The target is the DUF3575 domain-containing protein from Polaribacter vadi.

Target sequence: MSKKSLTIVVLLNTSILLCQTINSIKVDGLKSVLGIYQIELEHFKDNKWSYGLGFTFVDTSLRLFAKDETNSFDGFSISPFVRYYKNNNKSNSAFYQSNLRYFSVDLESDGKPREKMISLDINYGYQIKLYKKLFLETTIGIGAMYFLEGSETYKADFIPYPMLNLNITYKI

Starting minibinder: SRPKRLAYFLKFFLPIGSRIEPIDGNDRSYVVTFRIGNFYFVYIFDEDGNLYFYLFRADDDGRLRLLFFRFVRRR

Computed backbone of the complex, before any changes:
Amino acid sequence: MSKKSLTIVVLLNTSILLCQTINSIKVDGLKSVLGIYQIELEHFKDNKWSYGLGFTFVDTSLRLFAKDETNSFDGFSISPFVRYYKNNNKSNSAFYQSNLRYFSVDLESDGKPREKMISLDINYGYQIKLYKKLFLETTIGIGAMYFLEGSETYKADFIPYPMLNLNITYKI
Amino acid sequence: SRPKRLAYFLKFFLPIGSRIEPIDGNDRSYVVTFRIGNFYFVYIFDEDGNLYFYLFRADDDGRLRLLFFRFVRRR
Repeated sequence: MSKKSLTIVVLLNTSILLCQTINSIKVDGLKSVLGIYQIELEHFKDNKWSYGLGFTFVDTSLRLFAKDETNSFDGFSISPFVRYYKNNNKSNSAFYQSNLRYFSVDLESDGKPREKMISLDINYGYQIKLYKKLFLETTIGIGAMYFLEGSETYKADFIPYPMLNLNITYKI
Repeated sequence: SRPKRLAYFLKFFLPIGSRIEPIDGNDRSYVVTFRIGNFYFVYIFDEDGNLYFYLFRADDDGRLRLLFFRFVRRR
């Protein structure tokens, strides 16, 4: 798939999602302590299938544990996703989720060219109903990250990565 | 330095509990490690900015077997 075609597909999916009813809002509790603020907006297509859009902002200047680093890392990510619930979206249920992520991150200390990356990860998770509309979700997964053409850091190539998330979810 | 910034980016992208350490205690090369069960994900950013990825499996004696390797040359 060409870079232009991939961009068009991402933009179309983003626009479609912005016109949909939001049924669920998720925040990542684990990454927030590291200065990574991730929010996901989910639309339930039916009781089993859902899709949505994640937004991630990285500002590590707010971290309290990296003592040997004085510079902050700025960045953002936009991540369309699809989820399939094995049981259903409003009870305790396992689920599968796939995320396509676009990253724009400042990797140079002087704020020069931003590194652009795309990734695809596949996750297995479980949601637990805590109280009424409040859920806790855990996921584990694996993915591949690709450095995009035009990057000054690496040739277009992939790096595998594990993924582990803990979400606090409110279902509307 | 670039190896440091790349290592910190990866550390924040990876699951919580990943570790970042400079190689030989200097600011020129970095290793990021994440363990789950007996599997170790190891990312090395060398002085020239190249990236080495290793996936190891530990046996019961703690010996590491290399399962997968990828070298990504800096542009």

Every structure and binding outcome described here is computed rather than measured.

Round 1 examines F41→W, and predicted binding is enhanced by it. On the binder's third strand, phenylalanine reaches only the target's P162, while tryptophan also meets target residues I142, P160 and Y161. The larger ring plausibly covers more of this hydrophobic patch. The mutant becomes the parent sequence, on which further mutations are tried.

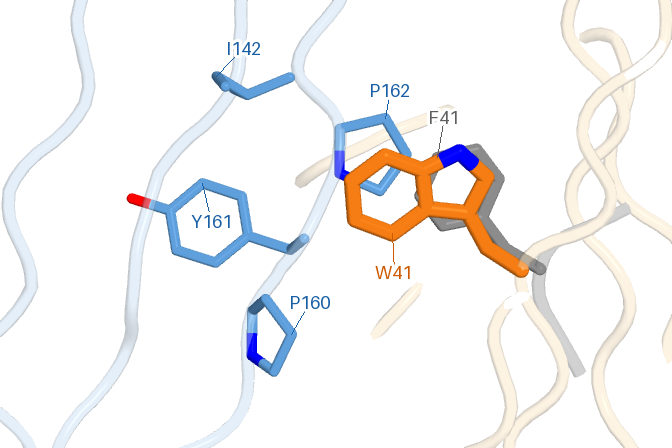
F41→W, with the old side chain in gray, the new one in orange, and target residues I142, P160, Y161 and P162 in blue. Only one of the repeated predictions is pictured each time, with dashes for its possible hydrogen bonds; the discussion ignores those that don't recur across predictions.

Relative to the parent sequence, R2→L/Y8→F/L51→Q in round 2 leaves the modelled association about the same. In the binder's helix, L2 gives up a salt bridge to target E108 but touches L107, and F8 settles against target N71 and F73. On the fourth strand, Q51 adds a hydrogen bond to target Y154. Gains and losses may cancel, and none of the mutations is kept.

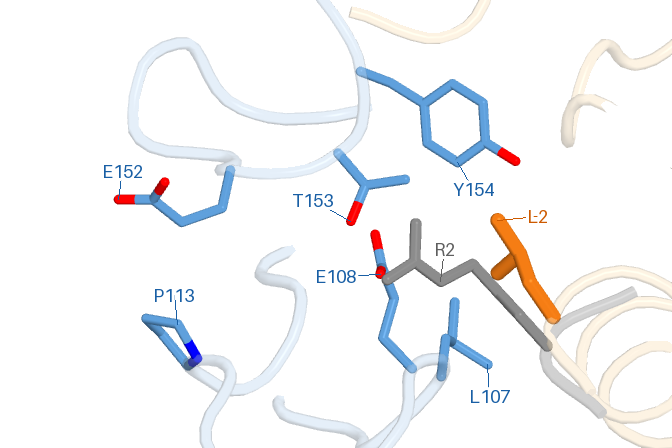
R2→L beside target residues L107, E108, P113 and E152.

Should F12→K be adopted in round 3, the target is expected to be held more tightly. This helix position loses a backbone hydrogen bond to target K31, but lysine lies against target F73 as well as I36, and binder I16 gains contact with target L34. A flexible side chain with a polar tip may fit here more easily than a bulky ring. K12 joins the parent sequence.

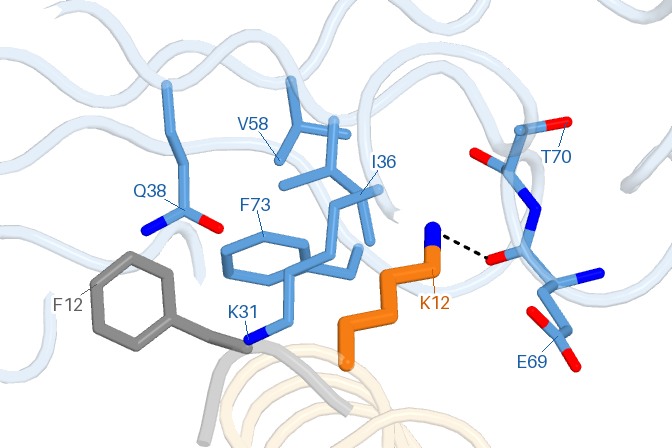
F12→K among target residues K31, I36, V58 and F73.

Round 4 brings R73→Y, probably a worse binder by prediction. In the binder's tail, R73 shares a backbone-to-backbone hydrogen bond with target K155, despite their like charges. Tyrosine removes the repulsion but loses the bond and only grazes target T153 and Y154, while binder R75 loses contacts with target S151 and Y154. The tail's backbone placement seems to matter more than the charge clash, and R73 stays.

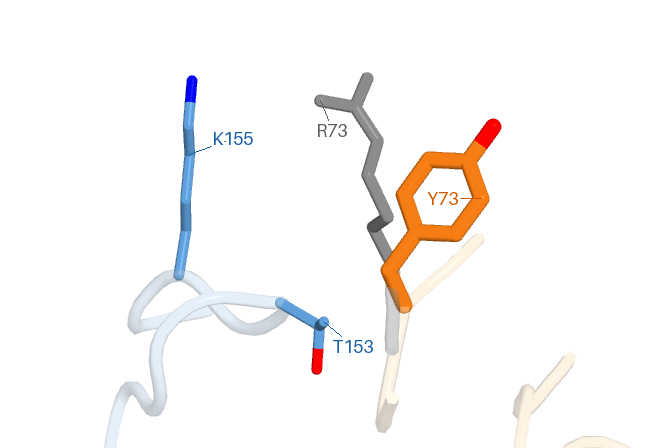
R73→Y near target residues T153 and K155.

After K4→L/L6→I/F9→V in round 5, the predicted affinity is much lower. All three lie in the helix, where F9 fills a pocket of target F73, F103, V105, M117 and M145. Valine reaches only F73 and nearby L107. Binder I6 keeps target Y154 but loses L107 and T153, while binder L4 picks up target T70. An underfilled pocket is a likely cause, and β-branched residues also suit helices poorly, but no single mutation can be blamed. The set is discarded.

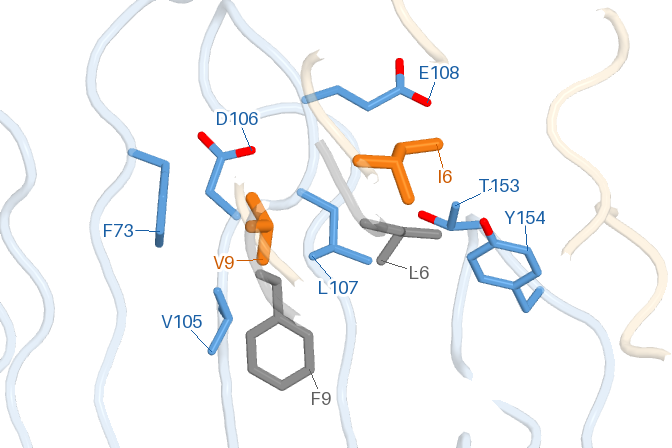
F9→V and L6→I with target residues F73, V105, L107, T153 and Y154.

Round 6 tests R75→E, and computed binding is diminished. The binder's terminal arginine hydrogen-bonds to the backbone of target E149, S151 and T153 and rests against Y154. Glutamate trades all this for contact with target K155. Its side chain cannot donate hydrogen bonds to backbone carbonyls, which probably makes it a poor match for this loop. R75 is retained.

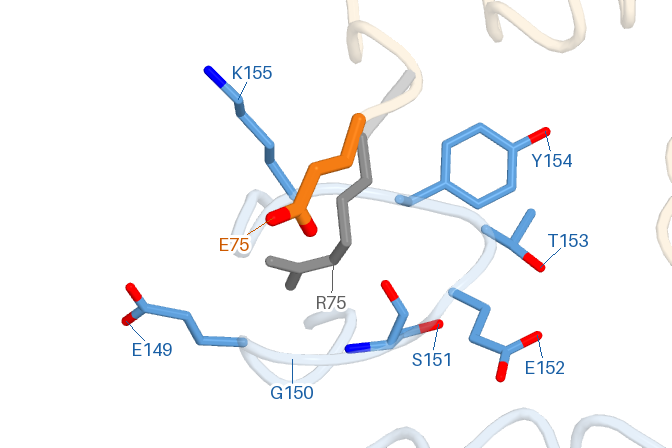
R75→E along the target loop from E149 to K155.

Compared with the parent sequence, F45→I in round 7 does not appreciably alter the predicted association. On the third strand, F45 merely brushes target Y154, and isoleucine makes no lasting contact, so the position appears peripheral. The parent sequence keeps F45.

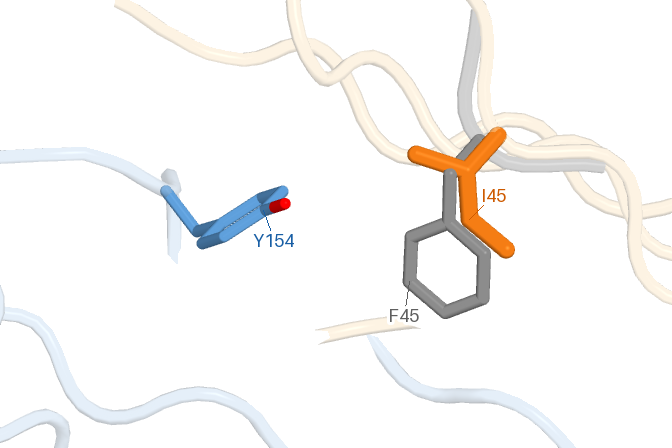
F45→I next to target residue Y154.

With R70→T in round 8, the target is expected to be held more weakly. From the fifth strand, R70 forms a salt bridge with target D157 and leans on F158. The short, neutral threonine hardly reaches the target, and binder L6 and G49 also lose their contacts with target Y154. Both length and charge probably count here, and the mutation is dropped.

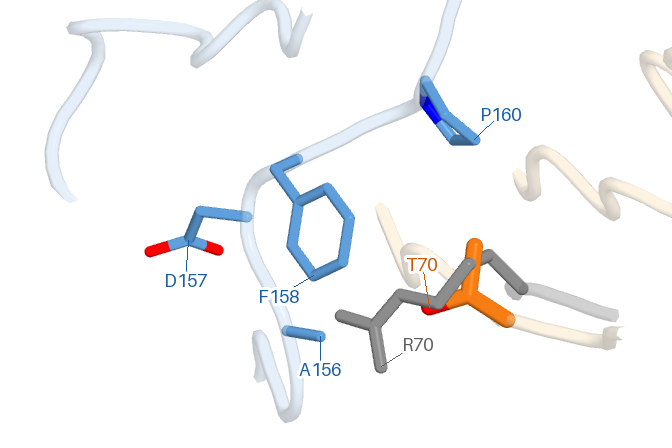
R70→T facing target residues A156, D157, F158 and P160.

Round 9 brings F13→Y, modelled as a probably neutral change. In the helix, tyrosine preserves the backbone hydrogen bond to target K31 and the ring contacts with F103, M145 and Y161, though it loses target R101 and M163. The site seems to accept either aromatic ring without rewarding the hydroxyl. F13 remains.

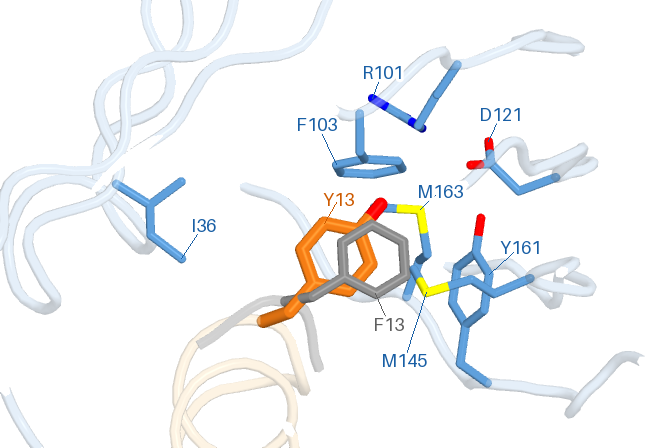
F13→Y among target residues R101, F103, M145, Y161 and M163.

After F13→Y/Y43→R/F71→M in round 10, the computed affinity is far lower. The complex cannot be modelled reliably, so only the old contacts offer clues. Binder Y43, on the third strand, lies against target I159 and hydrogen-bonds to the backbone of P160, whereas binder F71 scarcely meets target D157. Since F13→Y alone is tolerated, suspicion falls on placing a charge at position 43, though this round does not isolate it. The parent sequence is unchanged.

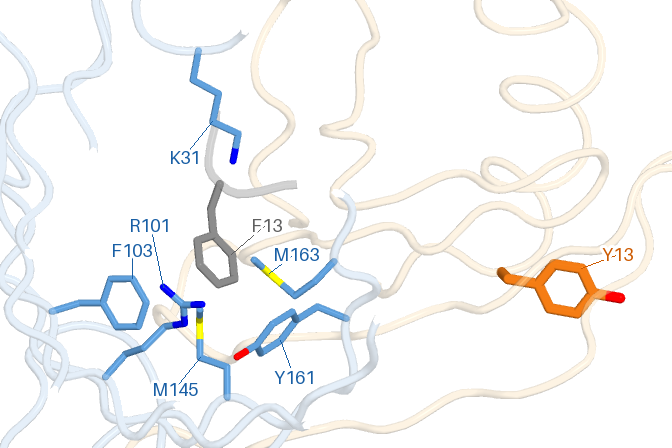
F13→Y, with the variant laid onto the parent sequence's pose, near target residues K31, F103, M145 and Y161.

Round 11 examines K12→D/R57→E/R74→P, and predicted binding is enhanced. Binder D12 keeps lysine's contacts with target I36 and F73 and regains the backbone hydrogen bond to target K31, which binder I16 now touches too. Position 57, on the fourth strand, has no steady target contact before or after, and position 74 only skims the target loop around Y154. Proline might stiffen the tail, or reduced positive charge might help, but the credit cannot be divided. All three mutations enter the parent sequence.

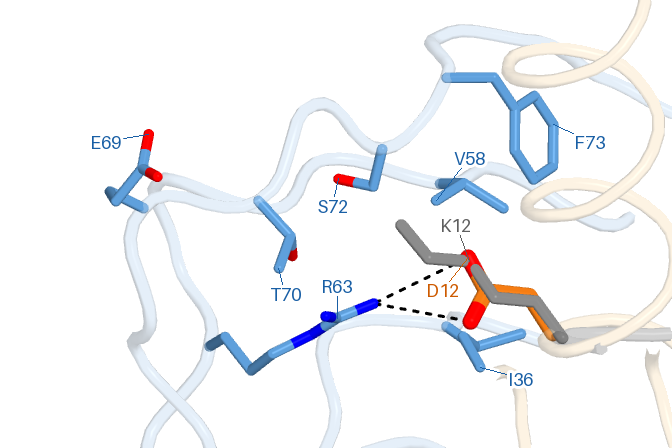
K12→D beside target residues I36, R63, S72 and F73.

Relative to this parent sequence, D12→F in round 12 greatly weakens the modelled association. The ring contacts target F103 instead of I36 and F73, and binder positions 12 and 13 both lose their backbone hydrogen bonds to target K31. Together with round 3, this suggests that a bulky aromatic at position 12 hinders the seating of the helix, whereas either charge can be accommodated. D12 stays.

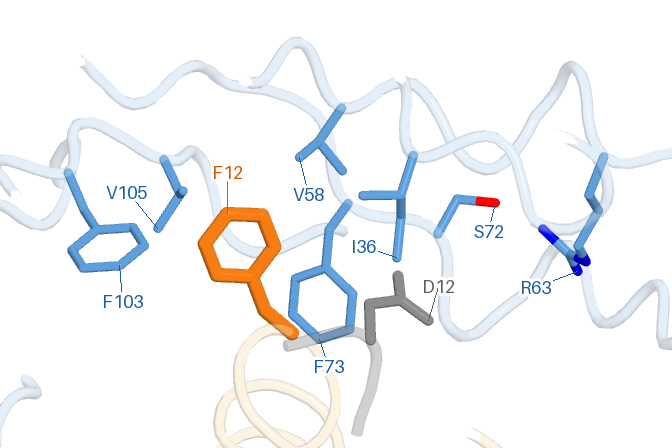
D12→F with target residues I36, F73, F103 and V105.

Should W41→F be adopted in round 13, the target is predicted to be held about equally tightly. The reversion gives up target I142, P160 and Y161, leaving only P162. The contacts do not explain why this costs so little after the gain in round 1, and tryptophan's advantage may depend on the rest of the sequence. W41 is kept.

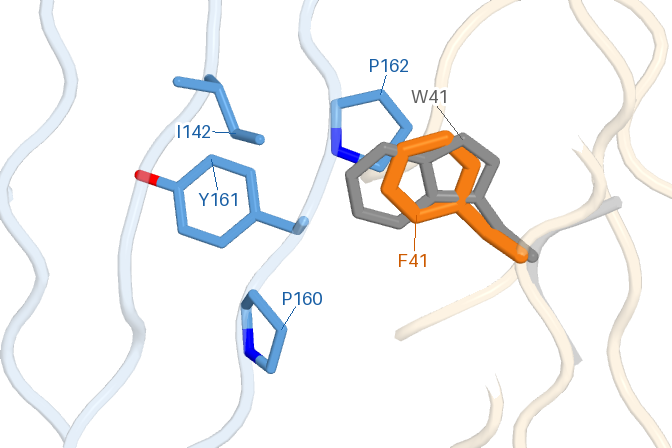
W41→F against target residues I142, P160, Y161 and P162.

Round 14 brings F53→R, probably a far worse binder by prediction. On the fourth strand, F53 rests against target P160, as do binder W41 and F68. With arginine, no dependable binding arrangement emerges. A charge in this nonpolar cluster may disrupt the interface or the binder's own fold, and F53 is retained.

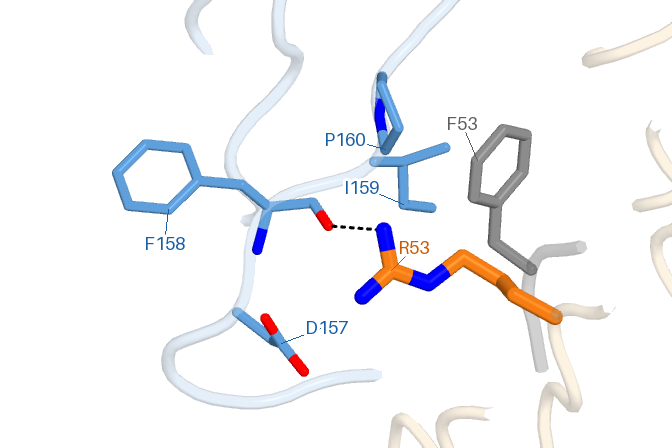
F53→R near target residues D157, F158, I159 and P160.

After F9→R in round 15, the predicted affinity is much lower. The binder's placement becomes too uncertain to read new contacts. The target pocket that binder F9 occupies, lined by F73, F103, V105, M117 and M145, presumably cannot compensate for burying a charge. This agrees with round 5 in pointing to a need for hydrophobic bulk, and the mutation is rejected.

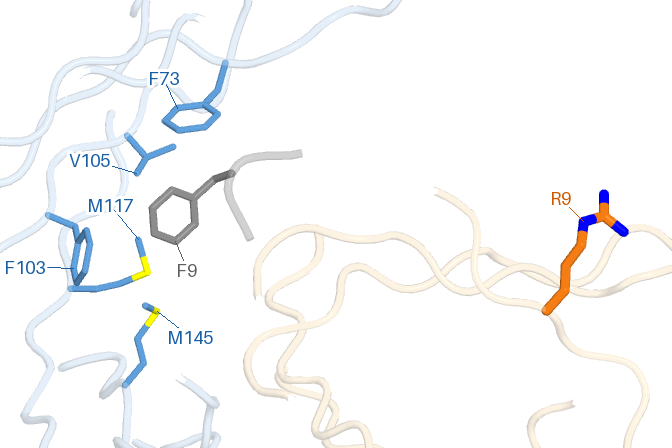
F9→R, with the variant laid onto the parent sequence's pose, among target residues F73, F103, V105, M117 and M145.

The best design is the parent sequence established in round 11. It carries F12→D/F41→W/R57→E/R74→P relative to the start and is predicted to bind far better, with a confidently modelled interface.

Final sequence: SRPKRLAYFLKDFLPIGSRIEPIDGNDRSYVVTFRIGNFYWVYIFDEDGNLYFYLFEADDDGRLRLLFFRFVRPR

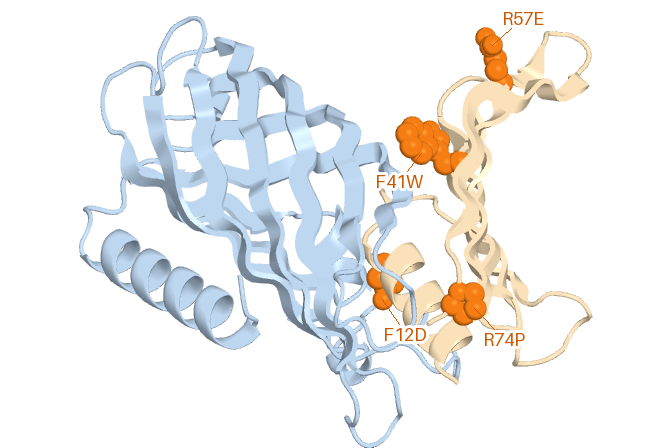
The whole final complex, with the target in pale blue, the binder in pale orange, and side chains that differ from the start as orange spheres.

Against this target, the predictions favor aromatic side chains on two hydrophobic areas. On the binder's helix, F9 and either phenylalanine or tyrosine at position 13 cover the surface around target F103 and M145. On its sheet, W41, Y43 and F53 gather around target I159 to P162, with phenylalanine also serving at position 41 in the final background. At the edges, the predictions favor polar anchors: binder R70 for target D157, binder R73 for backbone pairing with target K155, and binder R75 for the backbone of the target's E149 to T153 loop. Binder position 12 does better with aspartate or lysine than with phenylalanine.

The changes to avoid are arginine at binder positions 9 and 53 and perhaps 43, a bulky ring at 12, probably a small side chain at 9, and replacements that break the salt bridge at 70 or the hydrogen bonds of the tail.